Reshaping a nanobody against a type IV Mrr domain protein

The target was a restriction endonuclease type IV Mrr domain-containing protein.

Target sequence: MADREKIKAFVQDVLGCGCAEEVFKVIELRHKRKGDVKYDRINIGNRLLVYVLRADDPAFIGEELPGMLSEGLKERDSGGFNRFRLVLATGVPSAGVAATNAYKATGLADDRLFLHVVHPAQIKF

Starting nanobody, numbered sequentially along its chain: EVQLVESGGGLVRAGGSLRLSCAASLRIPKNSIGTMGWFRQDPGKEREFVAAILYNGDGTSYPDSVKGRFTISKDNARNAVYLQMNNLKPEDTAVYYCAVILAHFSGRSDGIYWGQGTQVTVSS

Predicted starting complex, target first:
């Protein structure tokens, strides 16, 4: 069972979401998998979609992050979310470099897609 | 507009040392920086990752080609990052670029600020 207050704090304080309080009346967390990629799917108010990936290997990230971006964009658009935030949690700086490079290389970016690279210690849920 | 300014490059004999420095010309909001690092580029090739350090925390990363010879360090108060390069080899010859990688970004923003580069040449 996910801790709603910890998820809300993460979205507000770490991801910088200025979401209205009413949007936080819905907080859903599901543990999901796409192929070899495990991720947490978070729904905030049916307005914000967040995927959280925990991975340290730059090669794995370079290979898999583009597909996760595509998956989240599809869900954002079909599910009527305003924004999609992909979060990579890693304490390995080269993993963050790989994620940034993979994100740029996809050409998928738009103004409602965000990439976050955070330290695992910033995730309390 | 943020500019990263590298210094410390030059010509050195194999086995020698150089220390590269990089500082931002304008402040980058502290909460927006995730990683600082160094890359290098041979003519006609893609930029190669050389070293990276977390802005918040102590984590560092190096490829095997430089591990044990190069050390990255930082001074967050000055938004500065350094690369100590020891036991230099001719294959380390390249243009070295400083980079600041944002912890988050959206749209078509780069998410990376690049320096203009500094030449390092290692003669045998």
């Amino acid at each position: 069972m996910a801790d709603r207050e910890k998820i809300k704090a993460f979205v507000q304080d770490v991801l910088g979401c200025g979401c209205a309080e009413e949007v936080f009346k819905v907080i859903e967390l599901r543990h999901k998998r796409k192929g070899d990629v495990k991720y947490d799917r978070i729904n905030i108010g049916n307005r914000l979609l967040v995927y959280v990936l925990r991975a340290d290997d730059p090669a794995f990230i370079g290979e898999e992050l583009p597909g996760m971006l595509s998956e989240g964009l599809k869900e954002r658009d079909s599910g009527g979310f305003n924004r999609f935030r992909l979060v990579l949690a890693t304490g390995v700086p080269s993993a963050g470099v790989a994620a940034t490079n993979a994100y740029k290389a996809t050409g998928l970016a738009d103004d409602r897609l965000f990439l976050h690279v955070v330290h695992p210690a910033q995730i309390k849920f | 507009e943020v500019q990263l300014v590298e210094s410390g490059g030059g010509l050195v004999r194999a086995g020698g040392s150089l220390r590269l420095s990089c500082a931002a010309s304008l402040r980058i909001p502290k909460n927006s920086i995730g990683t600082m690092g160094w890359f290098r580029q041979d003519p006609g090739k893609e930029r190669e990752f050389v070293a990276a350090i977390l802005y918040n925390g102590d984590g560092t990363s190096y490829p095997d080609s430089v591990k044990g010879r190069f050390t990255i360090s930082k001074d967050n108060a000055r938004n500065a990052v350094y690369l100590q390069m020891n036991n230099l080899k001719p294959e380390d010859t390249a243009v070295y670029y400083c980079a600041v990688i944002l912890a988050h970004f959206s749209g078509r923003s780069d998410g990376i600020y690049w320096g203009q580069g500094t030449q390092v040449t290692v003669s045998s």

Every structure and binding change here was predicted by computer rather than measured.

The first trial made four replacements in the binder's CDR3: F to V at position 105, S to T at 106, G to P at 107 and I to V at 112. On the target, F105 touched T100, Y103 and L115, S106 touched F114, and I112 touched T100, while G107 hydrogen-bonded to Y103, D110 and L113. In the prediction, the set appeared to compromise binding. The pose shifted and P107 lost those bonds, plausibly because proline lacks a backbone NH and restricts the loop.

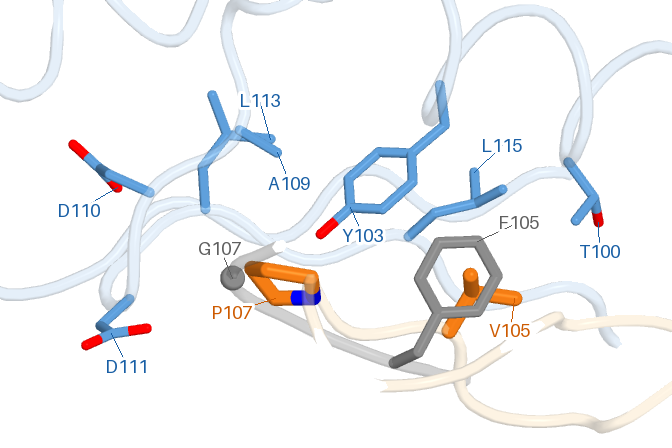
F to V at 105 and G to P at 107 near target Y103, D110 and L115, with old side chains gray, new ones orange and target residues blue. Throughout, dashed lines are the polar contacts of just the one model drawn; only those that persist from model to model count as bonds in the text.

The second trial changed A to V at position 52, H to Y at 104, S to M at 106 and D to M at 110. The old residues met target P93, H116, F114 and K104, respectively, the last through a salt bridge. Were the binder to take these on, the predicted result would be little change. Its Y104 additionally reached target F114, perhaps offsetting the lost bridge.

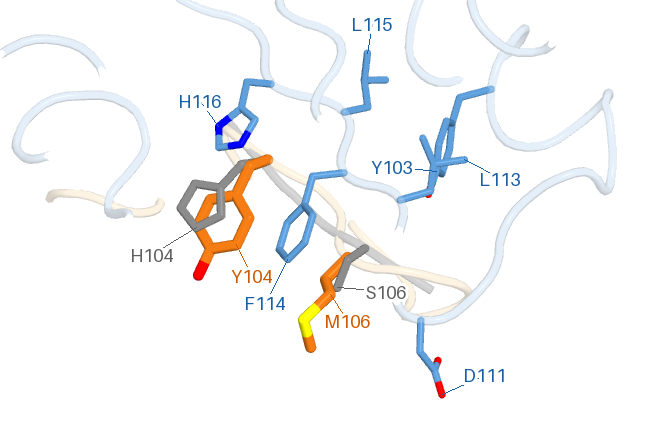
S to M at 106 and H to Y at 104 beside target F114 and H116.

The third trial combined A to F at position 52, A to P at 103, H to L at 104 and F to Y at 105. The binder's A103 and F105 had paired backbones with target V117 and L115, while A52 touched P93 and H104 touched H116. The replacements sharply weakened predicted binding. No reliable pose emerged, so the cause was unclear, though proline may have disrupted the pairing.

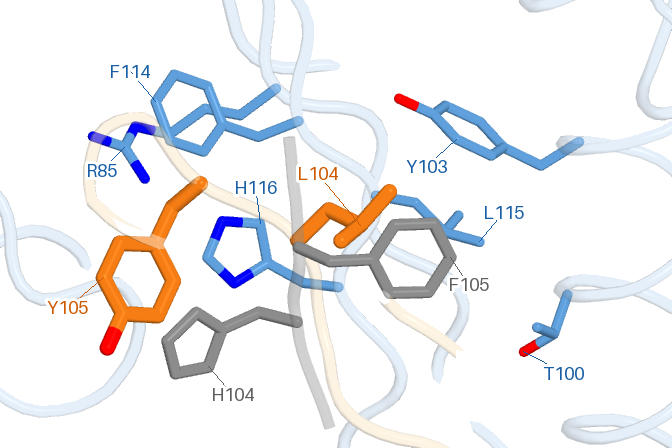
F to Y at 105 and H to L at 104, overlaid on the earlier pose near target Y103, L115 and H116.

The fourth trial changed L to G at position 54, I to E at 101, and again F to Y at 105 and G to P at 107. Besides the CDR3 contacts already described, L54 had rested on target P93, and I101 on target V97 and T100. What this did, basically, was greatly reduce predicted binding. The complex could not be confidently modelled; putting a charge against a largely nonpolar patch was one possible cause.

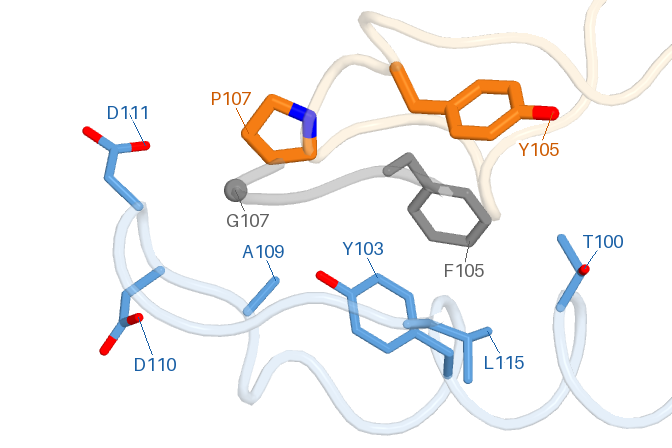
F to Y at 105 and G to P at 107, overlaid on the earlier pose near target Y103, D110 and L115.

The fifth trial changed S to M at position 61, S to W at 106, R to N at 108 and I to Y at 112. S61 had hydrogen-bonded to target S94, and the others touched target F114, A109 (faintly) and T100. The variant showed much reduced predicted binding. Again the pose was uncertain, and the added bulk may have been hard to accommodate.

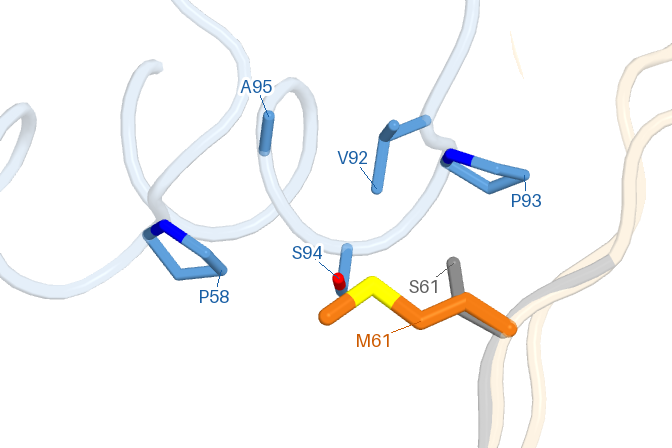
S to M at 61, overlaid on the earlier pose near target P93 and S94.

The sixth trial, still from the starting design, changed F to I at position 105 and G to S at 107, the residues facing target Y103, L115 and D110. By the computation, the pair appeared to boost binding, and it became the running best. I105 kept phenylalanine's contacts, including the backbone pairing, while S107 lay against target A109 and bonded to the target's D110 backbone. Isoleucine favors extended strands, which may have helped.

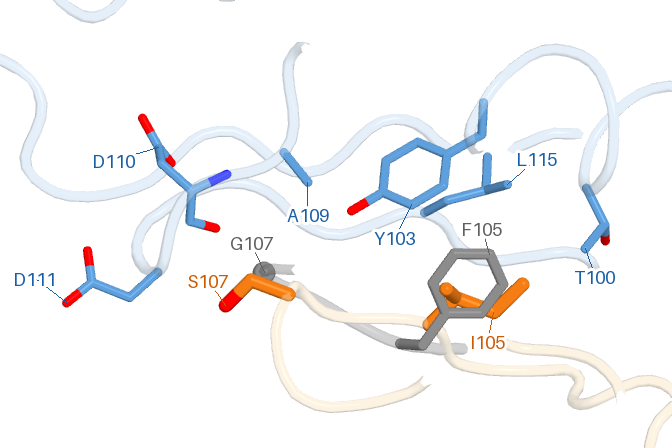
F to I at 105 and G to S at 107 near target Y103, A109, D110 and L115.

The seventh trial changed I to L at position 53, T to I at 60, A to R at 103 and S to G at 107. The first two only grazed target P93, A103 paired with target V117, and S107 met target A109 and D110. With these replacements, predicted binding stayed about level, and the running best stood. R103 kept the backbone pairing and G107 bonded to target Y103, hinting that serine was not essential at 107.

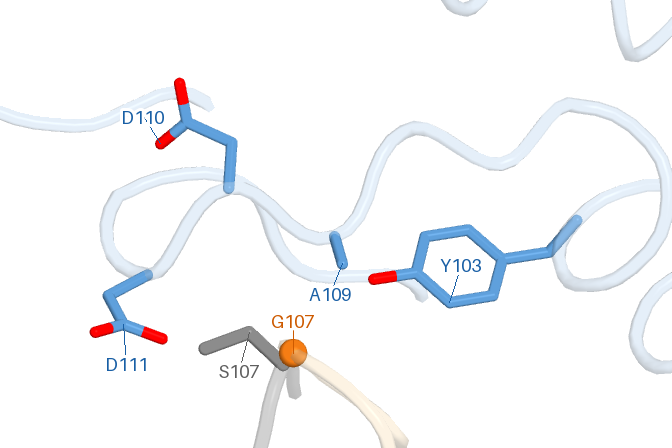
S to G at 107 near target Y103, A109 and D110.

The eighth trial changed T to I at position 35 in CDR1, L to Y at 54 in CDR2, H to V at 104 and S to D at 109. T35 had skimmed target P93 and V97, L54 touched G91 and P93, H104 bonded to H116, and S109 had no stable partner. The set greatly improved predicted binding and became the running best. In a shifted pose, I35 met target V117, while Y54 bonded to the target's T90 backbone and lay against V118 and H119. V104 covered target F114 and H116, and D109's backbone bonded to target K104. Broader coverage of the target's strands probably helped, though no replacement was isolated.

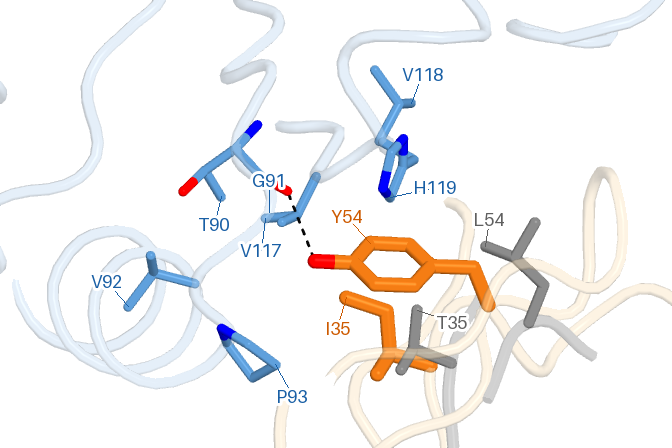
L to Y at 54 and T to I at 35 near target T90, V117, V118 and H119, with the old binder overlaid on the new pose.

The ninth trial changed I to D at position 28, G to I at 59, S to T at 106 and I to V at 112. The first two had no lasting contact, S106 met target K104 and F114, and I112 touched target V97 and T100. The effect was a boost in predicted binding, and all four were carried forward. T106 and V112 kept their partners and D28 stayed unengaged, but I59 reached target H119 and Q122, a likely source of gain. The binder's N56 also settled against target Q122, and its D109 formed a salt bridge with target K104.

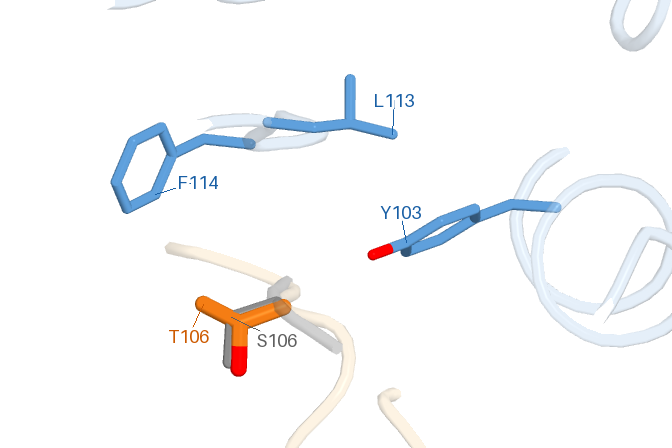
S to T at 106 near target Y103, L113 and F114.

The tenth trial changed S to L at position 61, I to L at 101, A to T at 103 and R to Y at 108. S61 had bonded to the target's G91 backbone, I101 touched G96 and V117, A103 bonded to H116, and R108 formed a salt bridge with D111. The variant showed reduced predicted binding. T103 kept its bond, but L101 traded target G96 for T100, and L61 and Y108 swapped polar links for packing, perhaps a poor exchange.

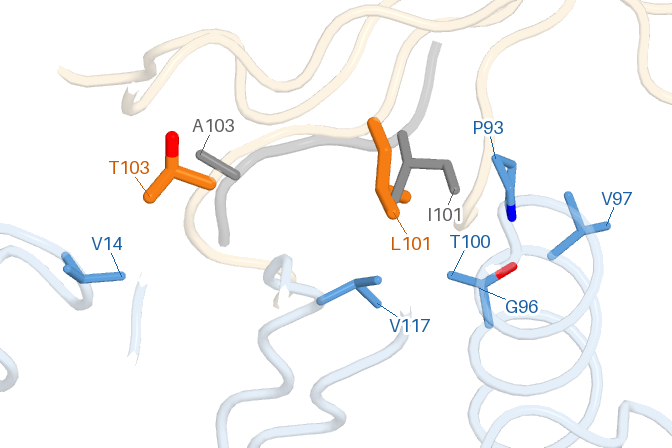
I to L at 101 and A to T at 103 near target G96, T100 and V117.

The eleventh trial changed I to A at position 35, which touched target V117, and I to F at 105, which touched target T100, Y103 and L115. In the model, the pair appeared to compromise binding severely. A35 lost its contact, and although F105 reached target V117, its neighbors at 103 and 106 lost backbone hydrogen bonds. Alanine probably left a gap, and the ring may have nudged the loop.

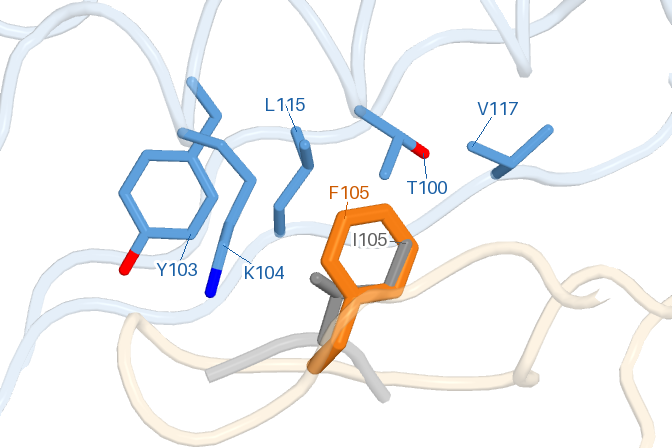
I to F at 105 near target T100, Y103, L115 and V117.

The twelfth trial changed N to L at position 56 and D to N at 109. N56 had hydrogen-bonded to target D13 and Q122, and D109 bridged to target K104. Were the binder to adopt both, little change in binding would be expected, so neither was kept. L56 packed against target V14 and Q122, possibly compensating for lost polar bonds, while N109 gave up the bridge but kept its backbone bond.

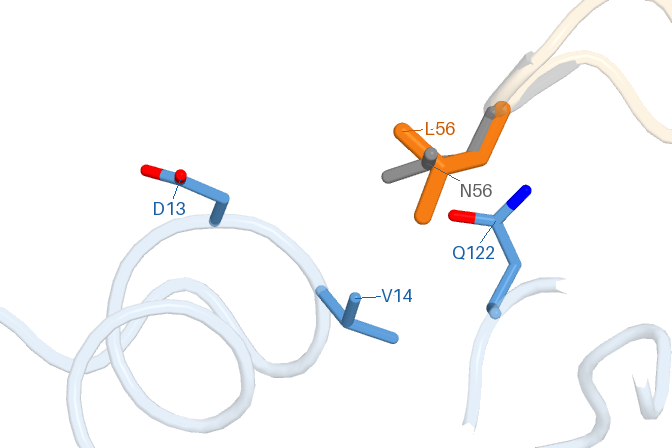
N to L at 56 near target D13, V14 and Q122.

The thirteenth trial changed Y to I at position 54, G to Q at 57, V to F at 104 and D to S at 110. Y54 spanned target T90, G91, P93, V118 and H119, V104 covered target F114 and H116, and the others made only glancing contact. The set strongly weakened predicted binding. F104 kept its partners and Q57 met target Q122, but I54 retained only target H119, making the missing tyrosine the likeliest cause.

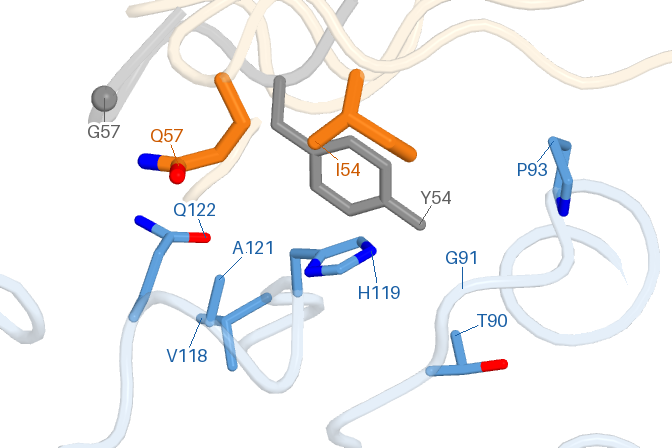
Y to I at 54 and G to Q at 57 near target T90, H119 and Q122.

The fourteenth trial changed R to K at position 108 and D to N at 109, which formed salt bridges with target D111 and K104. What this did, basically, was leave predicted binding as it was, and the running best stood. Both bridges vanished, suggesting that they contributed little.

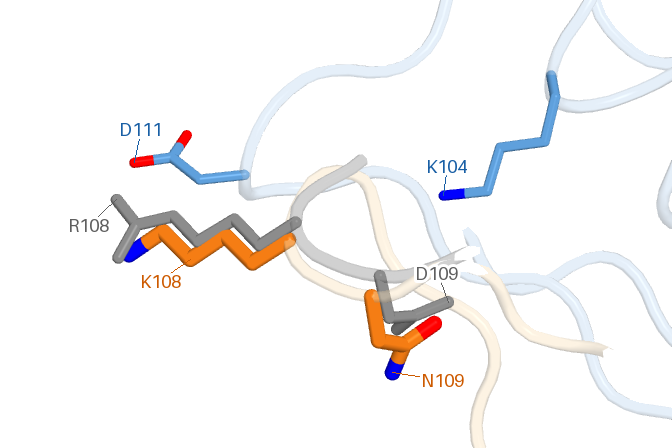
D to N at 109 and R to K at 108 near target K104 and D111.

The fifteenth trial changed Y to Q at position 54, with its broad footprint from target T90 to H119, and G to N at 111, which brushed target T100 and K104. The variant showed greatly reduced predicted binding. N111 stayed peripheral, and Q54 held only target H119. With both a nonpolar and a polar substitute falling short, the site seemed to need tyrosine's ring and hydroxyl.

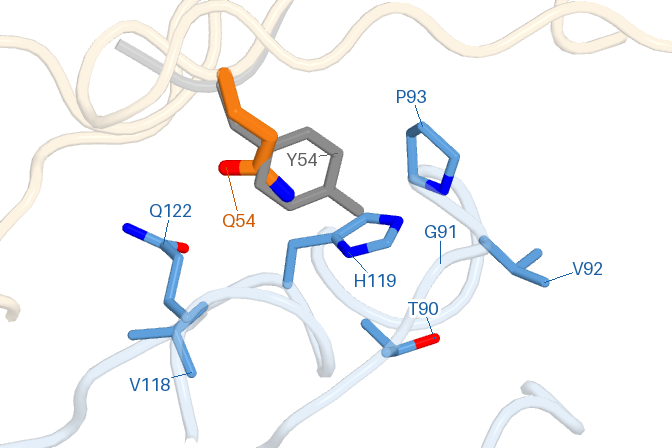
Y to Q at 54 near target T90, P93, V118 and H119.

The sixteenth trial changed N to G at position 56, I to G at 59, I to F at 105 and V to D at 112. N56 and I59 had gripped target Q122, I105 lay on target T100, Y103 and L115, and V112 touched target V97 and T100. As computed, the set appeared to compromise binding. D112 hydrogen-bonded to target T100, but the glycines all but released Q122, and with F105 the binder's A103 again lost its bond to target H116. Either loss could have contributed.

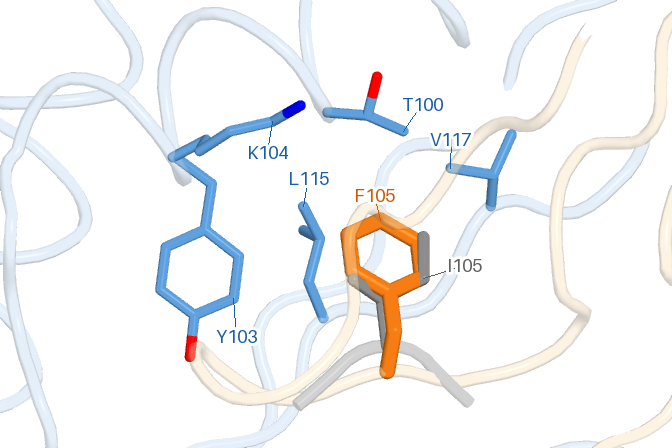
I to F at 105 among target T100, Y103, K104 and L115.

The ninth trial's design was the overall best, with a confidently modelled interface and far better predicted binding than the start.

Final sequence: EVQLVESGGGLVRAGGSLRLSCAASLRDPKNSIGIMGWFRQDPGKEREFVAAIYYNGDITSYPDSVKGRFTISKDNARNAVYLQMNNLKPEDTAVYYCAVILAVITSRDDGVYWGQGTQVTVSS

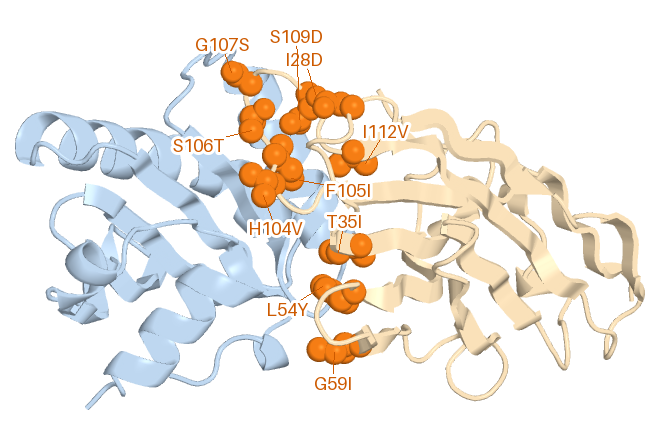
The final complex, with the target pale blue, the binder pale orange and the changed side chains as orange spheres.

Against this target, the predictions favored a CDR3 that ran along the F114 to V117 strand and paired backbones with L115, using branched side chains at binder positions 101 and 104 to 106, especially isoleucine at 105. They favored tyrosine at 54 to reach the target's T90 backbone, V118 and H119, and isoleucine at 35 and 59 to cover target V117 and Q122. The binder's framework F39 and F49, its small S61 and its V112 covered the target surface from G91 to T100, while the salt bridges from 108 and 109 looked dispensable. The changes to avoid, each seen only alongside others, were proline at 103 or 107, aromatic rings at 105, acidic residues at 101 or 112, bulk at 61, and smaller side chains at 35, 54 or 59.